Target, a bacterial DUF2384 domain-containing protein: MVNELQAVVAELGGETTLGRALRTTNDLQSAIREGFPQMVVGSVMNSSGLTLRQLSATLDLSPRSLQRRRHSGRLARYESDRIYRLARIVALAKQYIGDEDTATRWLKRPNRALGGQVPLELIDTELGARAVENALGRIAYGGVS

Starting binder, a 65-residue minibinder with two helices: MLSPQQRRFKLAIARQLLQEARNLLKRGDSPEDIEEAEMNVELARVFLRQLEETARAERRARRRR

Predicted structure:
């Protein structure tokens, strides 16, 4: 069974992109507090299939802020936390659906179970992210998870 | 590898997705309904493929005994 931590780390671009070993939840919490390297933005864009504009809108972040720290820059803690939330949701969608392309398409389309809202548009808050997790559980396991 | 209980559950979900897709297409030609039906069919297809892969793996394991 794939470790949840390692699945999230993979969506963020792996230990190479993050520039550190990540073996425990505490390691990931420390990485968020320090701020992810800017290159994590590119990794998450690839993982989620989002353009920079879509990523910025999804996380309620400035595209300009995400671009300014190119090369050696680090994201702010709140930016890293929101990007972690997106990475977690993408990882869960891929795990629950079992097909990466289908998972990313599902995340981008309006969903009747979410009041017609697009799942990726809900993850700017923890309540929205929880709703998306519940919807994934319903389609993977019949609504009783 | 899916357990027998998980396989039955996943098959039931795939059937439900296909039924919902059929119901959406009977309602009319709304672009939203067509898109939702297409997503349901794709999810069902993925789940059925997982079930088939599990069945093939079990057949291969039995032949080695």
């Amino acid at each position: 069974m794939v470790n949840e931590l390692q699945a999230v780390v993979a969506e963020l671009g792996g230990e190479t992109t993050l520039g550190r070993a990540l073996r425990t939840t505490n390691d990931l919490q420390s990485a968020i507090r320090e701020g992810f390297p800017q290159m994590v933005v590119g990794s998450v864009m690839n993982s989620s299939g989002l353009t920079l504009r879509q990523l910025s809108a999804t996380l309620d972040l400035s595209p300009r802020s995400l671009q300014r720290r190119r090369h050696s820059g680090r994201l702010a803690r709140y930016e890293s936390d929101r990007i972690y939330r997106l990475a977690r949701i993408v990882a869960l969608a891929k795990q629950y659906i079992g097909d990466e392309d289908t998972a990313t398409r599902w995340l981008k389309r309006p969903n009747r179970a979410l009041g017609g809202q697009v799942p990726l548009e809900l993850i700017d808050t923890e309540l929205g992210a929880r709703a998306v997790e519940n919807a994934l559980g319903r389609i993977a396991y019949g609504g009783v998870s | 590898m899916l357990s027998p209980q998980q396989r039955r559950f996943k098959l039931a979900i795939a059937r439900q997705l296909l039924q919902e897709a059929r119901n959406l297409l009977k309602r009319g030609d709304s672009p939203e309904d067509i898109e939702e039906a297409e997503m349901n069919v794709e999810l069902a297809r993925v789940f059925l493929r997982q079930l088939e892969e599990t069945a093939r793996a079990e057949r291969r394991a039995r032949r080695r005994r």

The site on the target includes nonpolar Ile97, Trp106, Ile139 and Tyr141, acidic Asp99, basic Arg105, and a loop running from Arg109 through Pro110 and Asn111 to Arg112. Every structure and every verdict on binding here is computed, not measured. Each variant is compared with the baseline, the best design up to that point. Swaps are always in the binder.

## Variant 1

Q: What do I13L, M39E and E42Q do to the starting design?

A: They come out behind in the prediction and are dropped. No reliable pose emerges. In the baseline, the binder's Ile13 touches target Gly142, Met39 lies against Trp106, and Glu42 forms a salt bridge with Arg105. Putting a charge beside tryptophan and neutralizing the bridge could both cost.

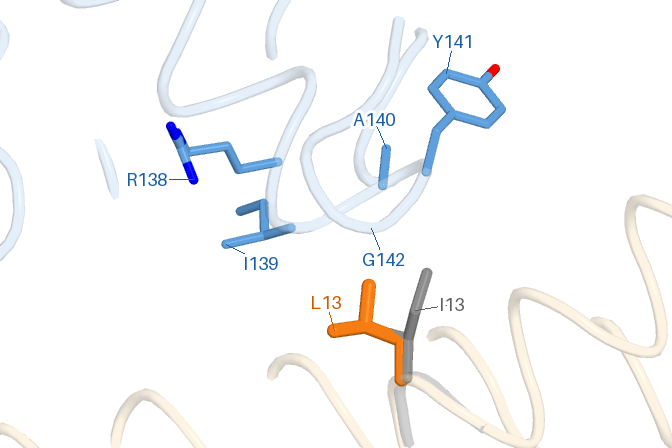
I13L laid onto the earlier pose near target Ile139 to Gly142, with the old side chain gray, the new one orange and target residues blue. Each close-up shows one of several predicted models, with close polar atoms joined by dashes; only those that persist from model to model count as bonds in the text.

## Variant 2

Q: How about R7E, F9T, E32T and E36M?

A: The calculation strongly favors them, making this the baseline. On binder helix 2, Met36 lies along target Pro110, Asn111 and Arg112, where glutamate met only Arg112, and Thr32 adds a contact with Pro110. On helix 1, Thr9 keeps Tyr141 but loses Gly142, while position 7 stays out of contact. Better nonpolar cover of the loop is a likely explanation, though no swap is isolated.

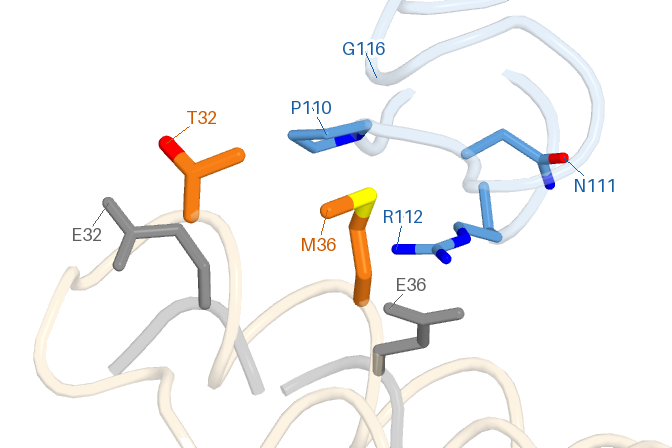
E36M and E32T beside target Pro110, Asn111 and Arg112.

## Variant 3

Q: What follows from L24I, R27E and P31R?

A: The variant is predicted to bind better, and all three swaps stay. The binder's Arg27 had no steady partner, whereas Glu27 pairs with target Arg112, plausibly a gain from opposite charges. Ile24 rests on Arg112 as leucine did, and position 31 still makes no lasting contact.

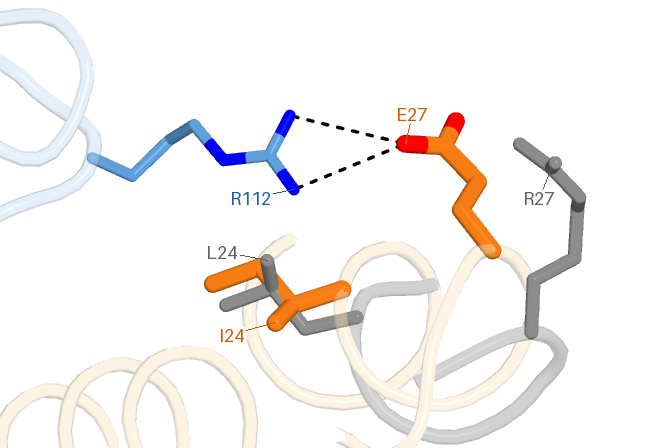
L24I and R27E with target Arg112.

## Variant 4

Q: How do E20K, V46T and Q50K fare?

A: They fall far behind in the prediction and are discarded, with no dependable pose. The binder's Glu20 lay against target Arg112, which may repel a lysine. Val46 touched Asp99 and Thr102, and Gln50 hydrogen-bonded to the Ile97 backbone, a bond lysine may not reproduce.

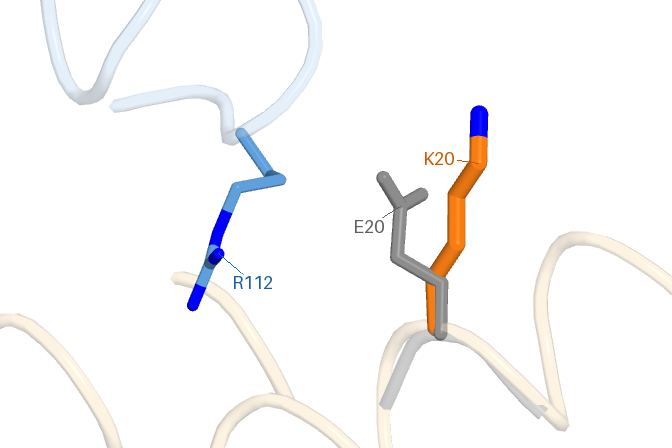
E20K laid onto the earlier pose beside target Arg112.

## Variant 5

Q: What happens with E27M, E35L and F47Q?

A: Predicted binding is worse, so the baseline stands. The binder's Met27 loses the bridge to target Arg112, and polar Gln47 only grazes Ile97 and Ile139, where phenylalanine packed. Helix 1 also loses contacts with Ile139 and Tyr141. Leu35 adds Arg109 to its Pro110 contact, apparently too little to compensate.

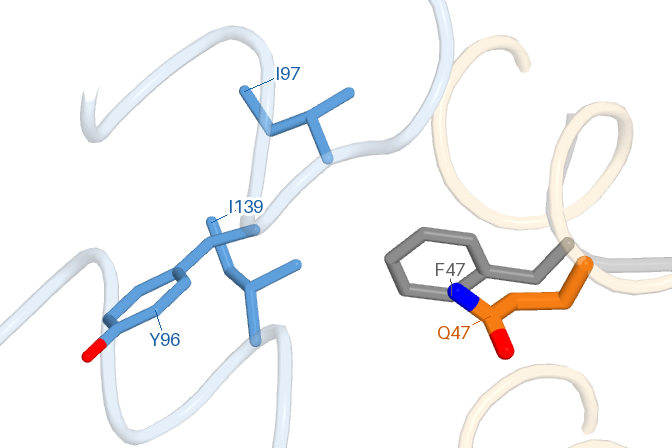
F47Q near target Tyr96, Ile97 and Ile139.

## Variant 6

Q: And E35T, E42T and Q50L?

A: The calculation disfavors the set, and it is not kept. The binder docks differently: Thr35 and Thr42 brush the target around Gln67, and Leu50 meets the target's Met39. Threonine cannot form Glu42's salt bridge to Arg105, nor leucine Gln50's hydrogen bond to Ile97, so those links may help set the pose.

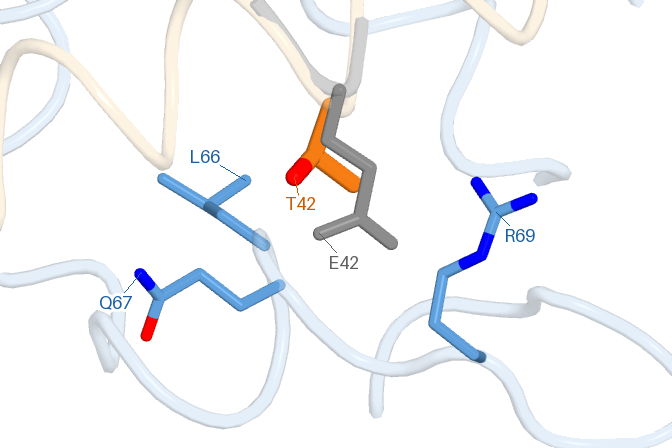
E42T near target Leu66, Gln67 and Arg69, with the old binder laid onto the new pose.

## Variant 7

Q: What comes of I13L, E27K and M36D?

A: This variant is predicted to bind far worse and is set aside. The binder's Leu13 loses target Ile139 and Ala140, and Lys27 cannot bridge to Arg112. Asp36 and Asp33 both pair with that arginine, but positions 32, 35 and 36 leave Pro110. New salt bridges seem a poor trade for this packing.

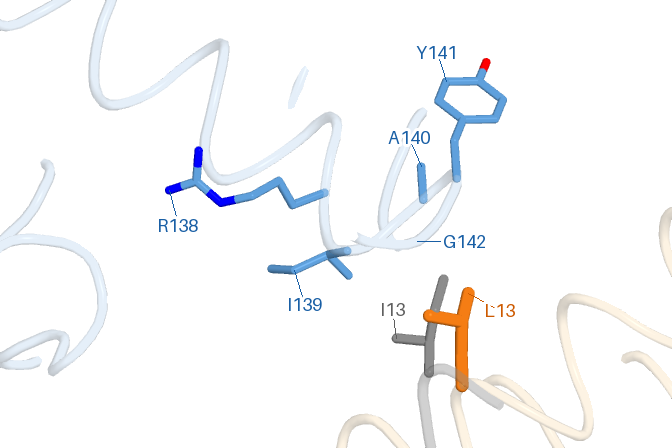
I13L beside target Arg138 to Gly142.

## Variant 8

Q: Where do E35K, E38K and F47M lead?

A: They land far behind in the prediction, without a trustworthy pose, and are dropped. The binder's Glu35 touched target Pro110 and Glu38 grazed Arg109, so both lysines would face a basic loop. Flexible methionine may also fill the space at Ile97 and Ile139 less well than Phe47's ring.

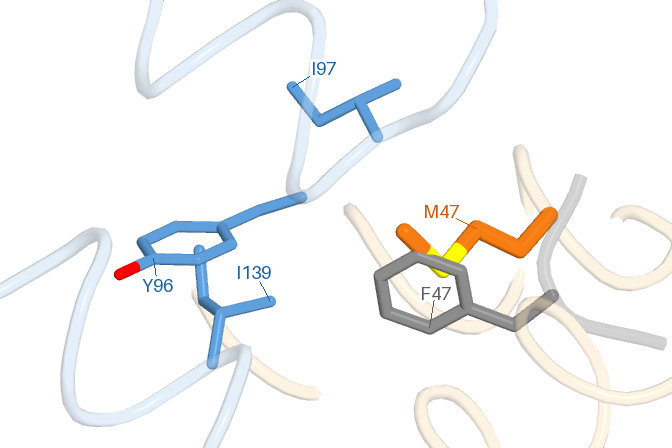
F47M near target Tyr96, Ile97 and Ile139.

## Variant 9

Q: What is the effect of I13V, D33N and V46T?

A: The variant comes out ahead in the prediction and becomes the baseline. The binder's Thr46 keeps valine's branched shape and adds a hydrogen bond to target Thr102, which Glu42 releases. Gln50 gains a bond to the Gly98 backbone. Smaller Val13 touches only Ile139, and position 33 remains unengaged. The new bonds may explain the gain, suggesting that V46T was not the main problem in variant 4.

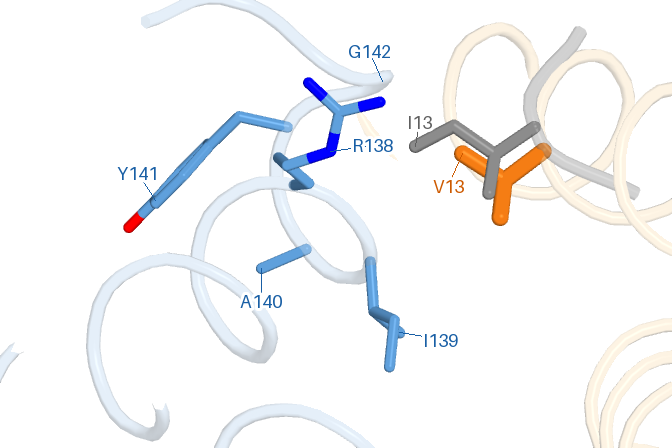
I13V beside target Arg138 to Gly142.

## Variant 10

Q: What about M1L, D29R and L48Y?

A: The calculation favors them, and they are carried forward. Binder positions 1 and 29 lie in loops and 48 in helix 2. None steadily touches the target before or after, so contacts do not explain this result.

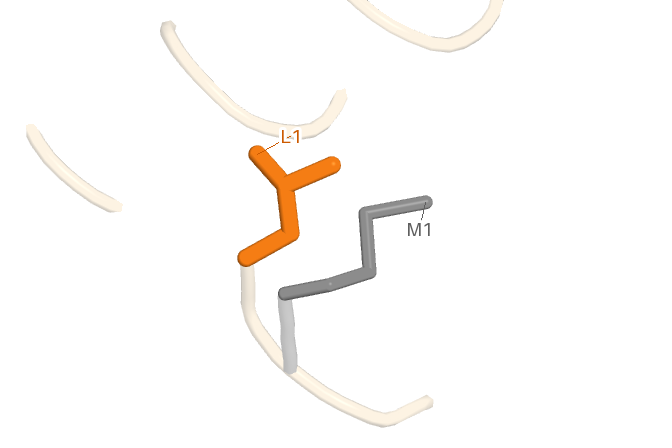
M1L, with no target residue close enough to draw.

## Variant 11

Q: How do K10I, E35Q, F47T and R49K compare?

A: They are strongly disfavored by the calculation, yield no credible pose, and are left out. The binder's Lys10 only grazed target Tyr96 and Ile97, and Glu35 touched Pro110. Threonine is probably too small to replace Phe47, and lysine may not reproduce Arg49's salt bridge with Asp99.

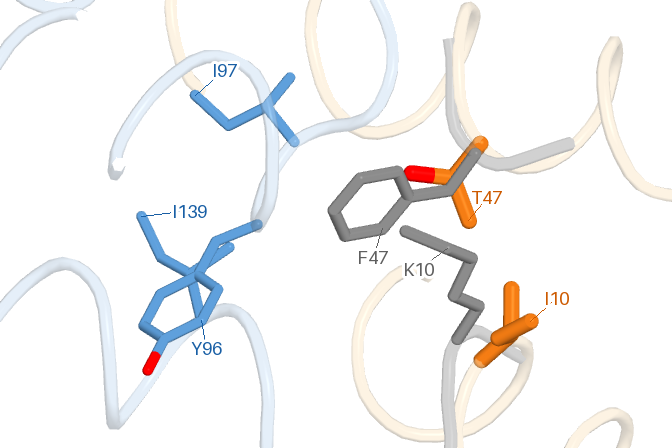
F47T and K10I laid onto the earlier pose near target Tyr96, Ile97 and Ile139.

## Variant 12

Q: What do E20M, L43R and F47I bring?

A: Predicted binding is much worse, and the baseline holds. The placement is unresolved. The binder's Leu43 and Phe47 shared target Ile97 and Ile139, so the swaps would push a charge into a greasy patch and remove its aromatic partner. Met20 also takes an acid from beside Arg112.

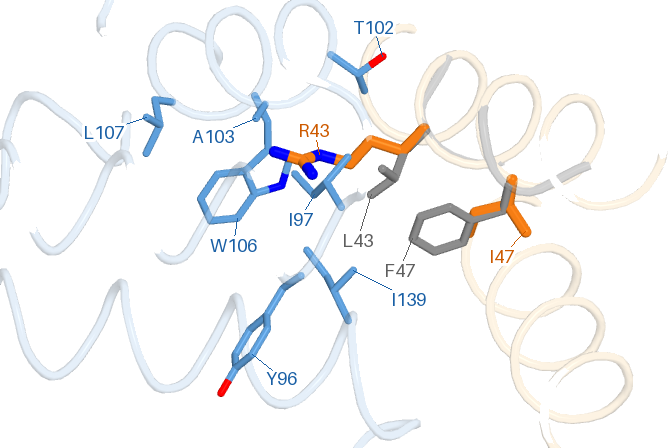
L43R and F47I laid onto the earlier pose near target Ile97, Trp106 and Ile139.

## Variant 13

Q: What results from I24W, F47L and R49T?

A: The prediction puts them far behind, so none stays. No convincing pose is found. Tryptophan may crowd target Arg112 where the binder's Ile24 fitted, leucine offers Ile97 and Ile139 less surface than Phe47, and Thr49 cannot form a salt bridge with Asp99.

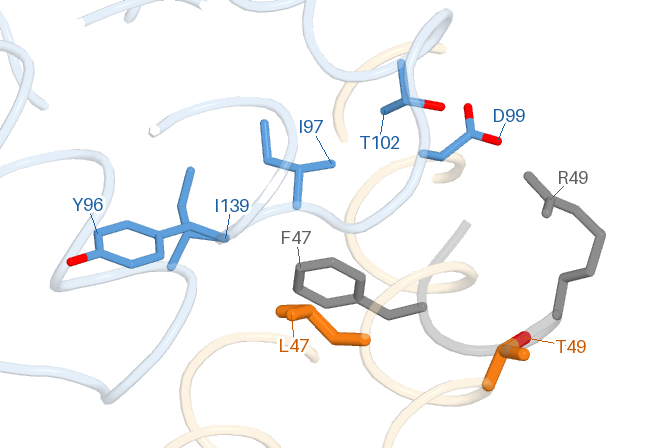
F47L and R49T near target Ile97, Asp99 and Ile139.

## Variant 14

Q: How does the binder respond to E20P, M39F and R49Q?

A: It is predicted to bind much worse, and the swaps are discarded. The binder's Pro20, liable to distort helix 1, leaves target Arg112, and Glu27 loses its bridge there. Gln49 lets go of Asp99. Phe39 retains methionine's partners, Arg105, Trp106 and Arg109. The lost bridges probably outweigh a new bond from Lys10 to the Ile97 backbone.

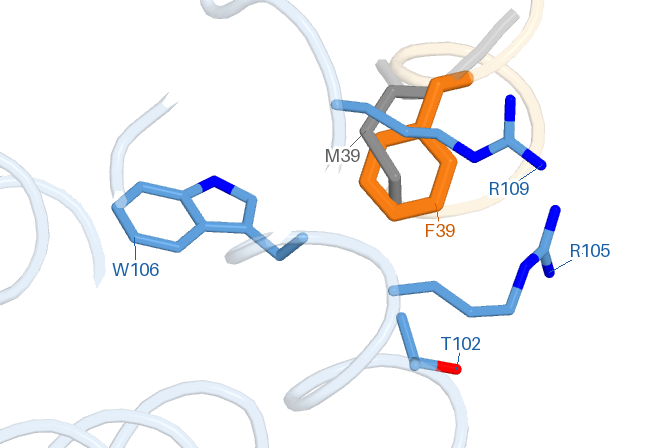
M39F beside target Arg105, Trp106 and Arg109.

## Variant 15

Q: What if M39F comes with E35Q and E42D?

A: The calculation heavily disfavors this set, leaving the baseline unchanged. The binder's Gln35 and Phe39 keep their partners, and Lys10 again bonds to target Ile97. Shorter Asp42 still bridges to Arg105 but no longer packs against it, and Arg49 loses Asp99. These losses may contribute, though they hardly explain so large a drop.

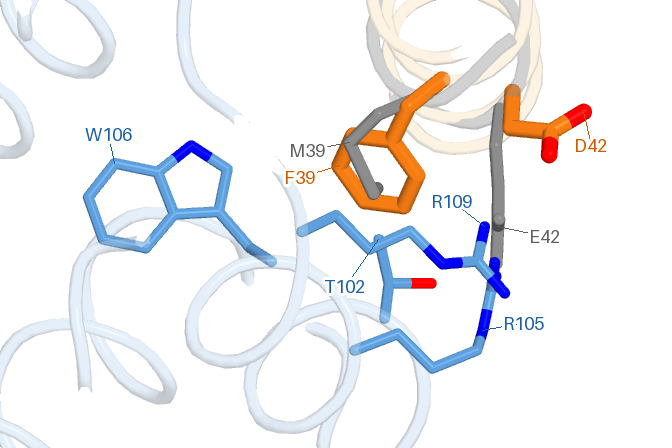
M39F and E42D near target Thr102, Arg105, Trp106 and Arg109.

## Variant 16

Q: What do T9D, V13F and T32E change?

A: The variant comes out far behind in the prediction and is not adopted. The binder's Asp9 loses target Tyr141 and only skims Gly142, while Phe13 touches Gly142 as well as Ile139. Glu32 keeps Pro110. Thr46 and Arg49 both lose Asp99, perhaps because the bulky ring shifts the binder.

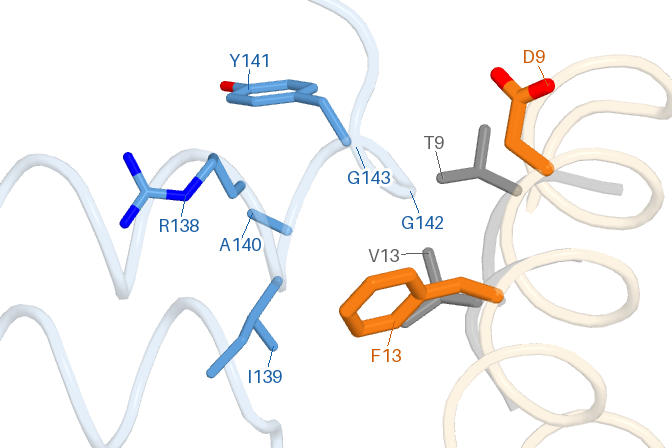
V13F and T9D beside target Ile139, Tyr141 and Gly142.

## Variant 17

Q: How do I24T, E35T and F47E turn out?

A: Predicted binding is far worse, with no settled pose, and they are dropped. The binder's Glu47 would put a charge against target Ile97 and Ile139, a likely penalty. The threonines also shorten side chains that rested on Arg112 and Pro110.

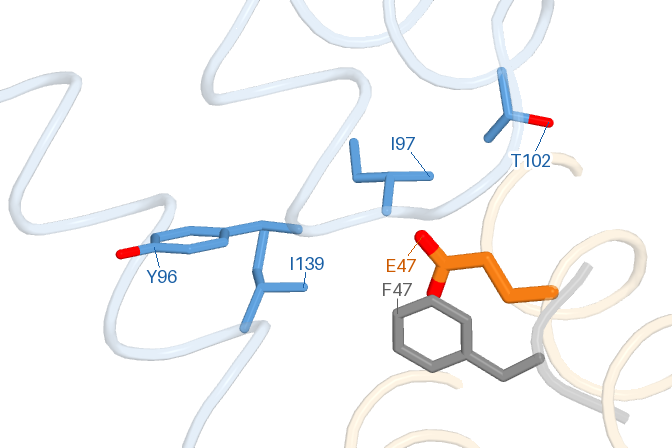
F47E laid onto the earlier pose near target Tyr96, Ile97 and Ile139.

## What the target wants

The best design is variant 10, which also carries the swaps of variants 2, 3 and 9 and is predicted to bind far better than the start: LLSPQQERTKLAVARQLLQEARNILKEGRSRTNIEMAEMNVELARTFYRQLEETARAERRARRRR

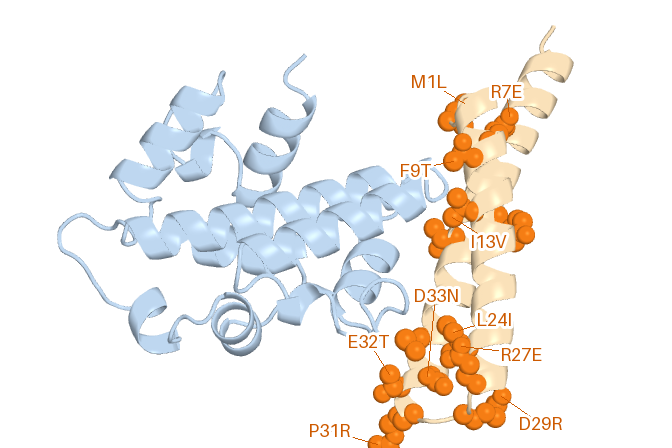
The final complex, with the target pale blue, the binder pale orange and side chains that differ from the start as orange spheres.

Swaps always come in groups, so each preference is an inference. The predictions favor a nonpolar center, with the binder's Leu43 and Phe47 on target Ile97 and Ile139, compact Val13 on Ile139, and Met39 on Trp106. Every variant replacing Phe47 or Met39 falls behind. At the target's loop, they favor Thr32, Glu35 and Met36 covering Pro110, with Glu20 and Ile24 against Arg112.

Around these contacts, the predictions favor matched polar groups, binder to target: Glu27 to Arg112, Glu42 to Arg105, Arg49 to Asp99, Thr46 to Thr102, and Gln50 to the backbone of Ile97 and Gly98. They argue against charges in the nonpolar center, lysines facing the basic loop, leucine or phenylalanine at position 13, proline at position 20, and trading packing on Pro110 for extra salt bridges.